Mutating an antibody Fv against a bacterial NifU C-terminal domain protein

The target was the NIF system FeS cluster assembly NifU C-terminal domain-containing protein: MSDQSIPERINIILQEIRPFLLEDGGDVEFVNYEVDTNVAEIRLLGACKTCPMQLMTLRGGIERFILAGIPEIKRVESVR

The starting Fv, with VH and VL each numbered sequentially: VH: EVKLVESEGGLVQPGSSMKFSCTASGFTFSDYLMAWVRQVPGKGLEWVANIYEDPNNKDYLDSLKSRFIISRDNAKNILYLQMSSLKSEDTATYYCARESGELYFDYWGQGTTLTVSS VL: DIVMTQSQKFMSTSVGDRVSVTCKASQNFLNYVAWYQQKPGQSPKALIYSVTNRVSGVPDRFTGSGSGTDFTLTINNVQSEDLAYFCQQTGLQTQTFGGGTKLEIK

Here is the predicted structure of the unmutated complex.
Amino acid sequence: MSDQSIPERINIILQEIRPFLLEDGGDVEFVNYEVDTNVAEIRLLGACKTCPMQLMTLRGGIERFILAGIPEIKRVESVR
Amino acid sequence: EVKLVESEGGLVQPGSSMKFSCTASGFTFSDYLMAWVRQVPGKGLEWVANIYEDPNNKDYLDSLKSRFIISRDNAKNILYLQMSSLKSEDTATYYCARESGELYFDYWGQGTTLTVSS
Amino acid sequence: DIVMTQSQKFMSTSVGDRVSVTCKASQNFLNYVAWYQQKPGQSPKALIYSVTNRVSGVPDRFTGSGSGTDFTLTINNVQSEDLAYFCQQTGLQTQTFGGGTKLEIK
């Protein structure tokens, strides 16, 4: 077991993030990774204290951790 | 060369408002998360606020978000901090800082001092 | 919020010594811990990011280590200019600094 795929590495980071989201009634899931563009897709779930602006900032925060942990990734987008 | 220059500080009375600006040069300002961090003389650092590349995305220290507004003008390369209802505990040196993309602040301004005193 | 605690506010040392500055996080989170140096009258300067990675141009006498909740900055060959050190942890929507450790050079 020498290598973890990029999706596996994303999920490891998201699992470390999830407990802090669950405390506020939120959650996150991995959706897809596009090998050709190096873009990851995630979905923000739950009632993260209600504001669309808070959801937009949260994607940015999660993206910062994914990009720092996985240099191959160029961008993280949220999908519905 | 990356440079961050804060506007001049000041002495104000409690309950007053104050606005700091930070002029950025030497990098593509609109690509970076920017922050304000403050420091009471002789004490530690306290993060005040972040603003993301998208000016509508902002994070604040919870205790300050009712009184402080971070904003940015990406066309002019200026970061702002609007402070209202100032208290004596807001007395500090305020630093403009750039987030590196690696989860740390790689460039800091020289700092500007706010004094809130009766 | 994660609280970062630097339990020693002051440490006495001498030029040439090896010193370890410690920082403890109130809870385990992703371990994106950075260290900063601050000289009197100057703004902070980043030394270490992601626990162990040295910022470009920072001498190799500065070494970061740790995991979980316990993090250490080791300073070899302390110089007369090495004065205050702060740790920092990035949260999802927050930034948290330790209270700082000041070296008092004999």

Binding was never measured; every structure and effect described here is a computational prediction.

The first mutant, VL L92D, reduced predicted binding sharply. In the starting design, which served as the baseline, VL Leu92 lay against target Ile17, Leu58, Ile62 and Phe65. With aspartate, no reliable complex emerged, probably because burying a charge among these nonpolar side chains is costly.

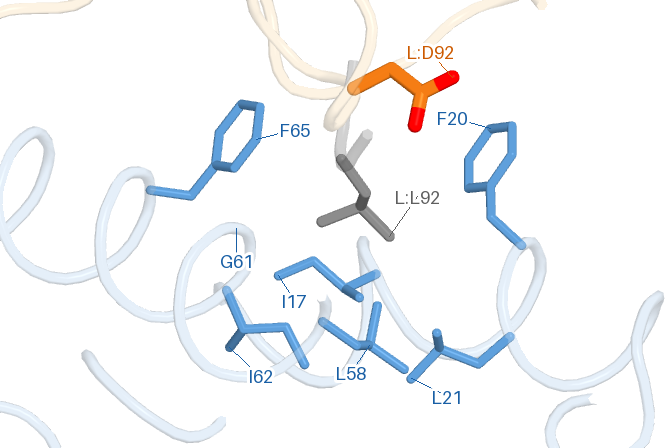
VL L92D overlaid on the baseline pose near target Ile17, Leu58, Ile62 and Phe65, with the old side chain gray, the new one orange and target residues blue. These views use one predicted model apiece and draw its polar contacts as dashes; only those that persist from model to model count as bonds in the text.

With VL L92I, predicted binding was essentially unchanged. Isoleucine kept target Ile17 and Phe65 and traded Leu58 and Ile62 for Gly61. The site apparently tolerated a different shape of similar size and hydrophobicity. Leucine stayed.

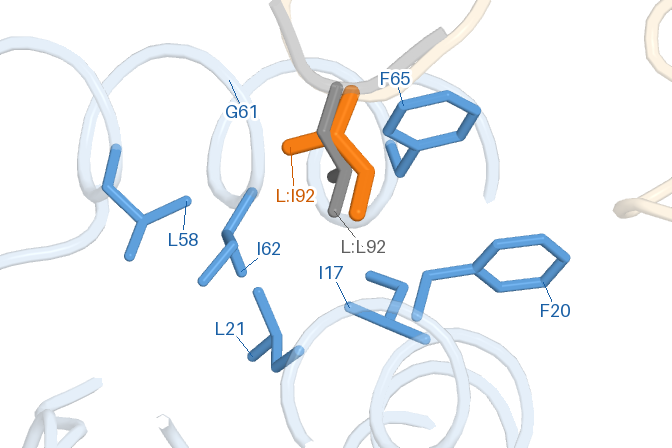
VL L92I with target Ile17, Leu58, Gly61, Ile62 and Phe65.

VL Q95N left computed binding about level and was not kept. The glutamine had only grazed target Arg64, and the shorter asparagine made no consistent contact, so there seemed little to lose.

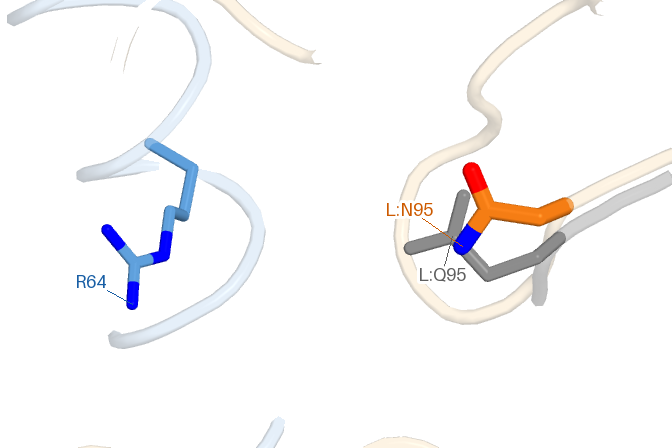
VL Q95N beside target Arg64.

VH N50D performed much like the baseline in silico. Where asparagine had brushed target Arg64, aspartate formed a salt bridge, and VH Tyr52 gained a hydrogen bond to the target Gly61 backbone. However, VH Glu99 lost its own salt bridge to Arg64, suggesting that one acidic partner had simply replaced another. The baseline stood.

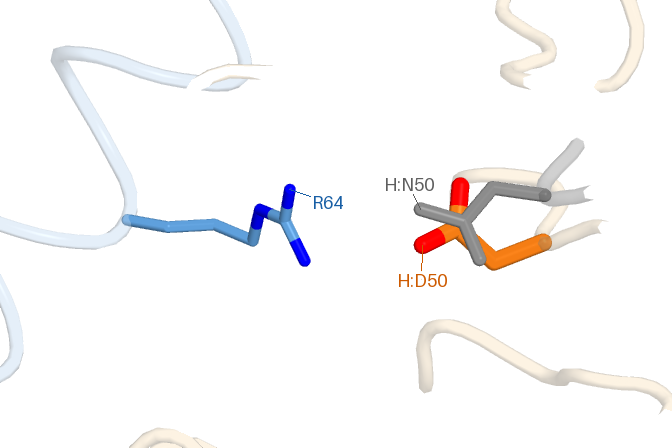
VH N50D beside target Arg64.

Predicted affinity increased with VL T90P, which became the baseline. Proline rested on target Phe65 as threonine had, while VL Phe29 now reached target Ile17 and the VL Gly91 backbone hydrogen-bonded to target Arg64. Proline restricts backbone motion and may have held CDR-L3 in a shape that suited the target's helical surface.

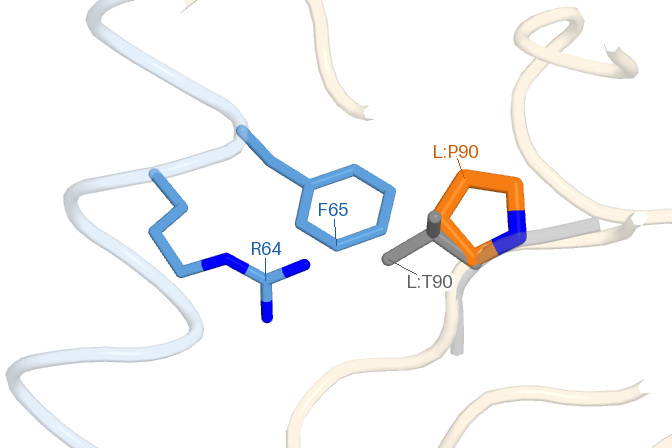
VL T90P with target Arg64 and Phe65.

Retried on this baseline, VL Q95N left predicted binding unchanged and was set aside. Both amides made only glancing contact with target Arg64, consistent with a peripheral position.

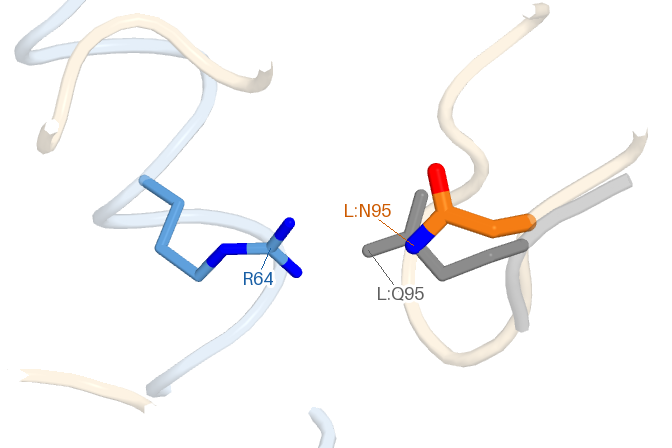
VL Q95N and target Arg64.

The double mutant VH Y52Q and VL Y32F outperformed the baseline in silico, and both mutations were carried forward. VH Tyr52 had lain against target Thr57, Gly60 and Arg64; glutamine gave up Arg64, kept the others and hydrogen-bonded to the Thr57 backbone. VL Phe32 still covered target Phe65 and Ala68 but lacked the tyrosine's hydrogen bonds to the Phe65 and Gly69 backbone. The ring thus seemed to matter more than its hydroxyl, although neither mutation could be credited alone.

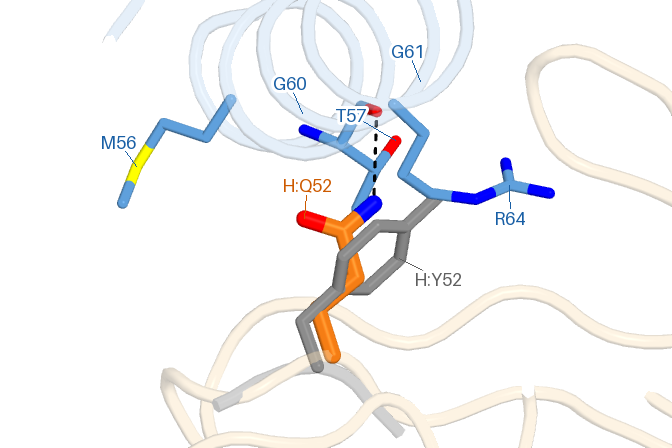
VH Y52Q with target Thr57, Gly60 and Arg64.

Combining VH N57S with VL L30G had little effect on predicted affinity, and neither was kept. VH Ser57 held target Thr57 but lost Met56. VL Leu30 had touched target Ile13, Glu16 and Phe65, whereas glycine merely skimmed Glu16. Contacts shifted elsewhere too, and new ones, including VH Asn56 with target Met53 and VL Phe29 with target Pro19, may have offset the losses.

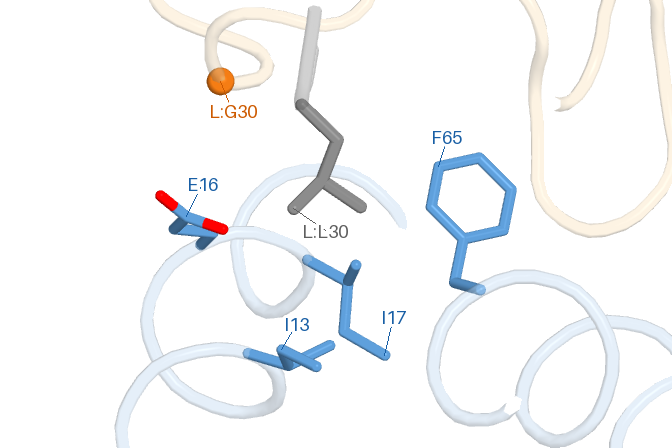
VL L30G with target Ile13, Glu16 and Phe65.

Computed binding went down with VH L33K and VL F32M, so the pair was dropped. VH Lys33 contacted target Arg64 as leucine had, but brought a positive charge close to it. VL Met32 kept target Phe65 and lost Ala68. VH Asn57 also left the target, and the VH Gln52 hydrogen bond moved from target Thr57 to Gly60. Charge repulsion, loss of the flat ring or both could have been responsible.

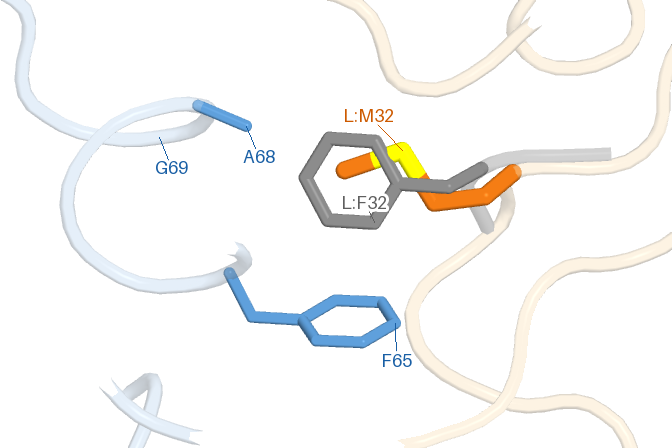
VL F32M with target Phe65, Ala68 and Gly69.

VH L103N together with VL F29K was predicted to weaken binding greatly and was discarded. VH Leu103 had packed against target Arg64, Phe65 and Ala68, and VL Phe29 against target Ile17, Phe20 and Phe65. The mutant had no dependable pose. Polar side chains on both sides of Phe65 probably disrupted a hydrophobic patch, though their separate effects were unknown.

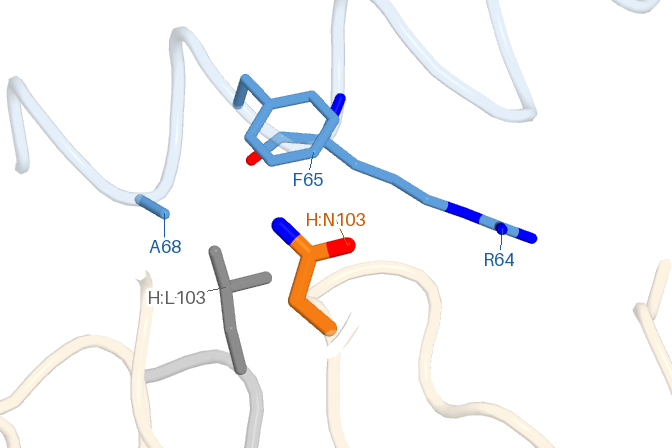
VH L103N with target Arg64, Phe65 and Ala68.

Predicted binding held steady for the reversion VH Q52Y paired with VL Q95T, and the baseline remained. Tyrosine kept the glutamine's contacts, regained target Arg64 and added a hydrogen bond to the target Gly61 backbone. VL Thr95 lost the faint contact with Arg64. This hinted that the earlier gain owed more to VL Y32F than to VH Y52Q, but the accompanying mutation left that uncertain.

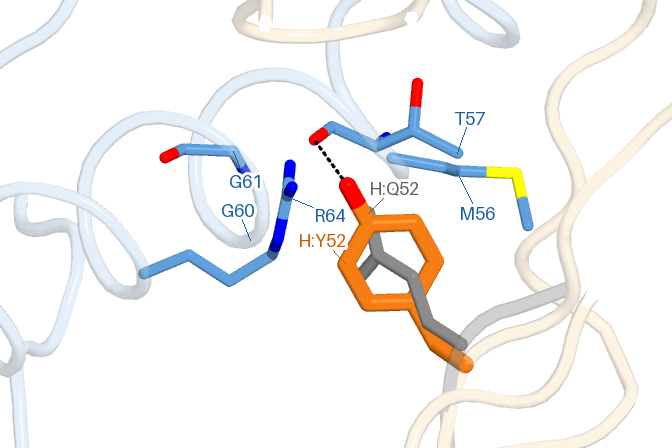
VH Q52Y with target Thr57, Gly60, Gly61 and Arg64.

VL P90L underperformed in silico, so proline stayed. Leucine still touched target Phe65, but VH Asp59 lost target Thr57 and VL Ile2 lost target Phe20, while VH Asn56 gained target Met53. Threonine, proline and leucine had all reached Phe65, so proline's advantage more likely came from loop shape than from that contact.

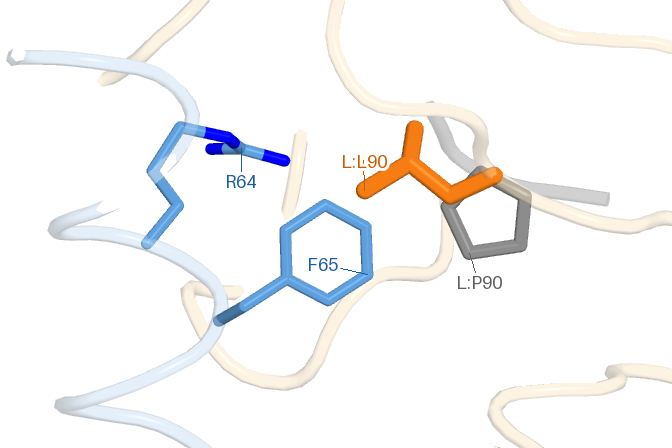
VL P90L with target Arg64 and Phe65.

With VH D59E and VL F29L, predicted binding improved, and this mutant became the baseline. VH Asp59 had hydrogen-bonded to target Thr57, whereas glutamate had no stable contact. VL Leu29 preserved the packing against target Ile17, Phe20 and Phe65, so an aromatic ring appeared unnecessary there. VL Gln27 gained a hydrogen bond to target Glu23, VH Asn56 reached target Met53, and VL Gln93 exchanged hydrogen bonds to target Gln54 and Thr57 for packing on Thr57. These mixed changes did not clearly explain the gain or assign it to either mutation.

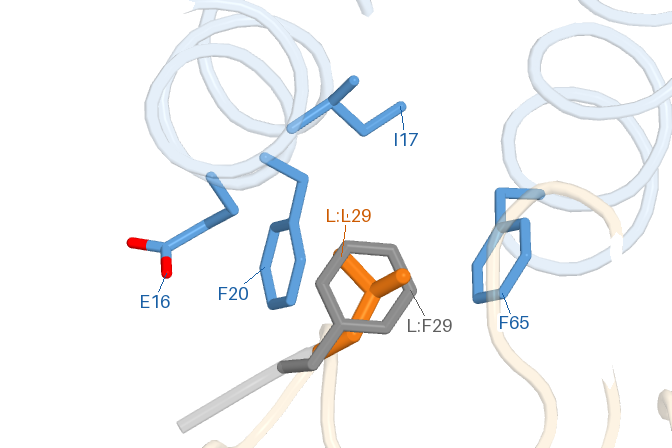
VL F29L with target Ile17, Phe20 and Phe65.

Predicted affinity decreased steeply for VL P90L combined with VL Q93E, and neither was adopted. Leucine again touched target Phe65. VL Gln93 had rested on target Thr57 and Leu58, while glutamate only hydrogen-bonded to Thr57. VH Gln52 lost its bond to that residue's backbone and shifted from target Gly60 to Arg59. P90L had already been unfavorable on an earlier baseline, and a charge near nonpolar Leu58 may have added to the cost.

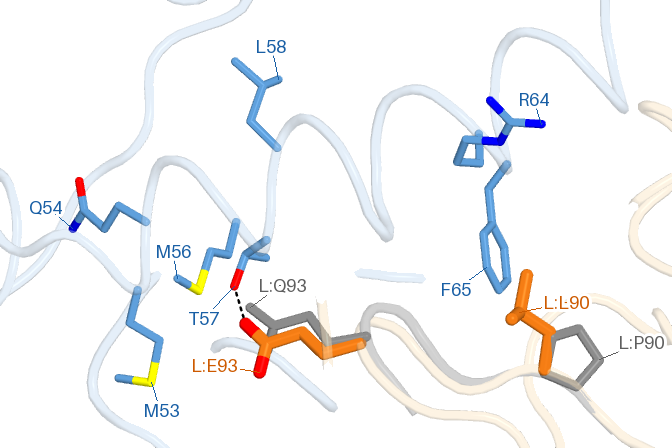
VL Q93E and VL P90L with target Thr57, Leu58, Arg64 and Phe65.

VH L103F with VL L92K fell far below the baseline in silico and was dropped. Both leucines had contacted target Phe65 and Arg64, and the mutant could not be placed with confidence. Lysine among target Ile17, Leu58 and Ile62 plausibly carried the same burial penalty as aspartate, so the fit of phenylalanine at VH 103 could not be judged.

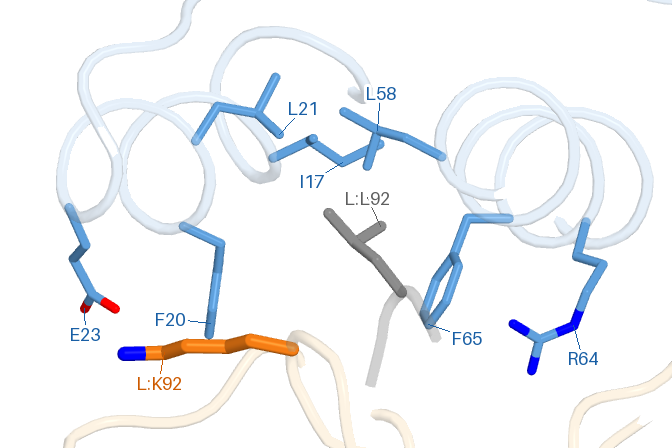
VL L92K overlaid on the baseline pose near target Ile17, Leu58, Arg64 and Phe65.

On its own, VH L103Q lowered computed binding by a wide margin, and leucine was retained. Glutamine kept target Phe65 but lost Arg64 and Ala68. VL Gly91 lost its hydrogen bond to Arg64, and VL Leu92 slid from target Ile62 toward Phe20 and Leu21, suggesting that a nonpolar residue at VH 103 helped seat the wider interface. A new salt bridge between VH Glu53 and Arg64 did not compensate.

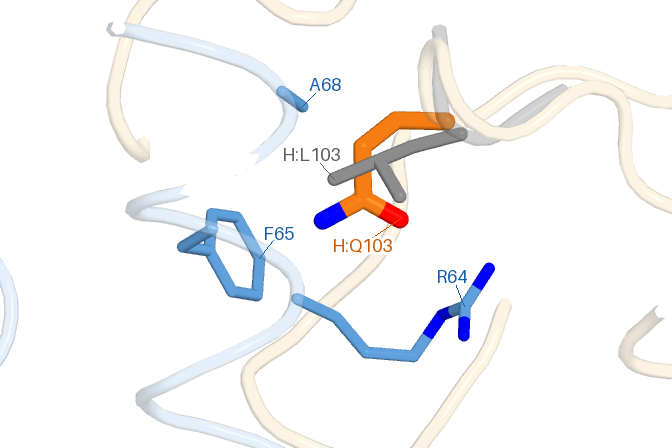
VH L103Q with target Arg64, Phe65 and Ala68.

VH E99Y and VH L103M together were predicted to weaken binding substantially and were not kept. Methionine reproduced leucine's contacts with target Arg64, Phe65 and Ala68, but tyrosine lost the glutamate's salt bridge to Arg64 and found no steady partner. VH Glu53 paired with Arg64 instead, while VH Gln52, Asn56 and Asn57 lost contacts around target Met53 and Thr57. Removing VH Glu99 was the likelier cause, though it was not tested alone.

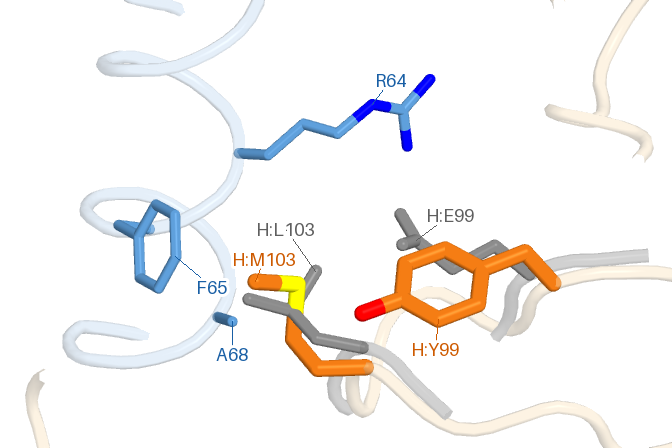
VH E99Y and VH L103M with target Arg64, Phe65 and Ala68.

The best design carried VH Y52Q and D59E with VL F29L, Y32F and T90P. It had a confidently modelled interface and far outperformed the starting Fv in silico.

Its sequence was: VH: EVKLVESEGGLVQPGSSMKFSCTASGFTFSDYLMAWVRQVPGKGLEWVANIQEDPNNKEYLDSLKSRFIISRDNAKNILYLQMSSLKSEDTATYYCARESGELYFDYWGQGTTLTVSS VL: DIVMTQSQKFMSTSVGDRVSVTCKASQNLLNFVAWYQQKPGQSPKALIYSVTNRVSGVPDRFTGSGSGTDFTLTINNVQSEDLAYFCQQPGLQTQTFGGGTKLEIK

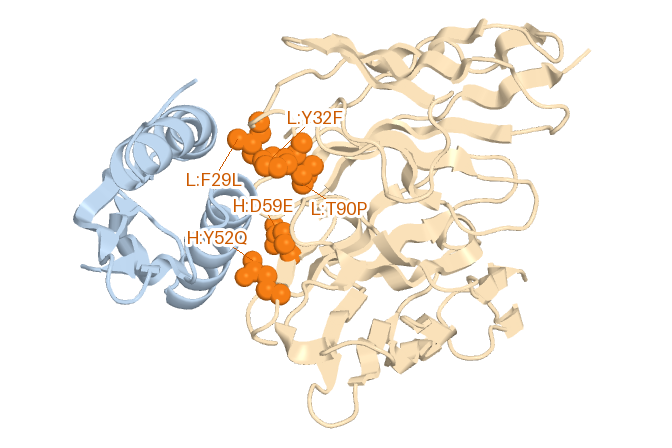
The final complex, with the target pale blue, the Fv pale orange and side chains differing from the start as orange spheres.

Overall, the predictions favored nonpolar cover around target Phe65: leucine or isoleucine at VL 92 beside target Ile17, leucine or phenylalanine at VL 29 toward target Phe20, and VH Leu103 and VL Phe32 over target Ala68. They also favored proline at VL 90, probably for loop shape, and an acidic partner for target Arg64, supplied by VH Glu99. Glutamine and tyrosine both appeared to suit VH 52 near target Thr57, and VL 95 mattered little. The clearest things to avoid were a charge at VL 92, a polar side chain at VH 103 and leucine in place of VL Pro90. Lysine at VL 29 or VH 33, methionine at VL 32, glutamate at VL 93 and loss of VH Glu99 also looked unfavorable, but only on the evidence of double mutants.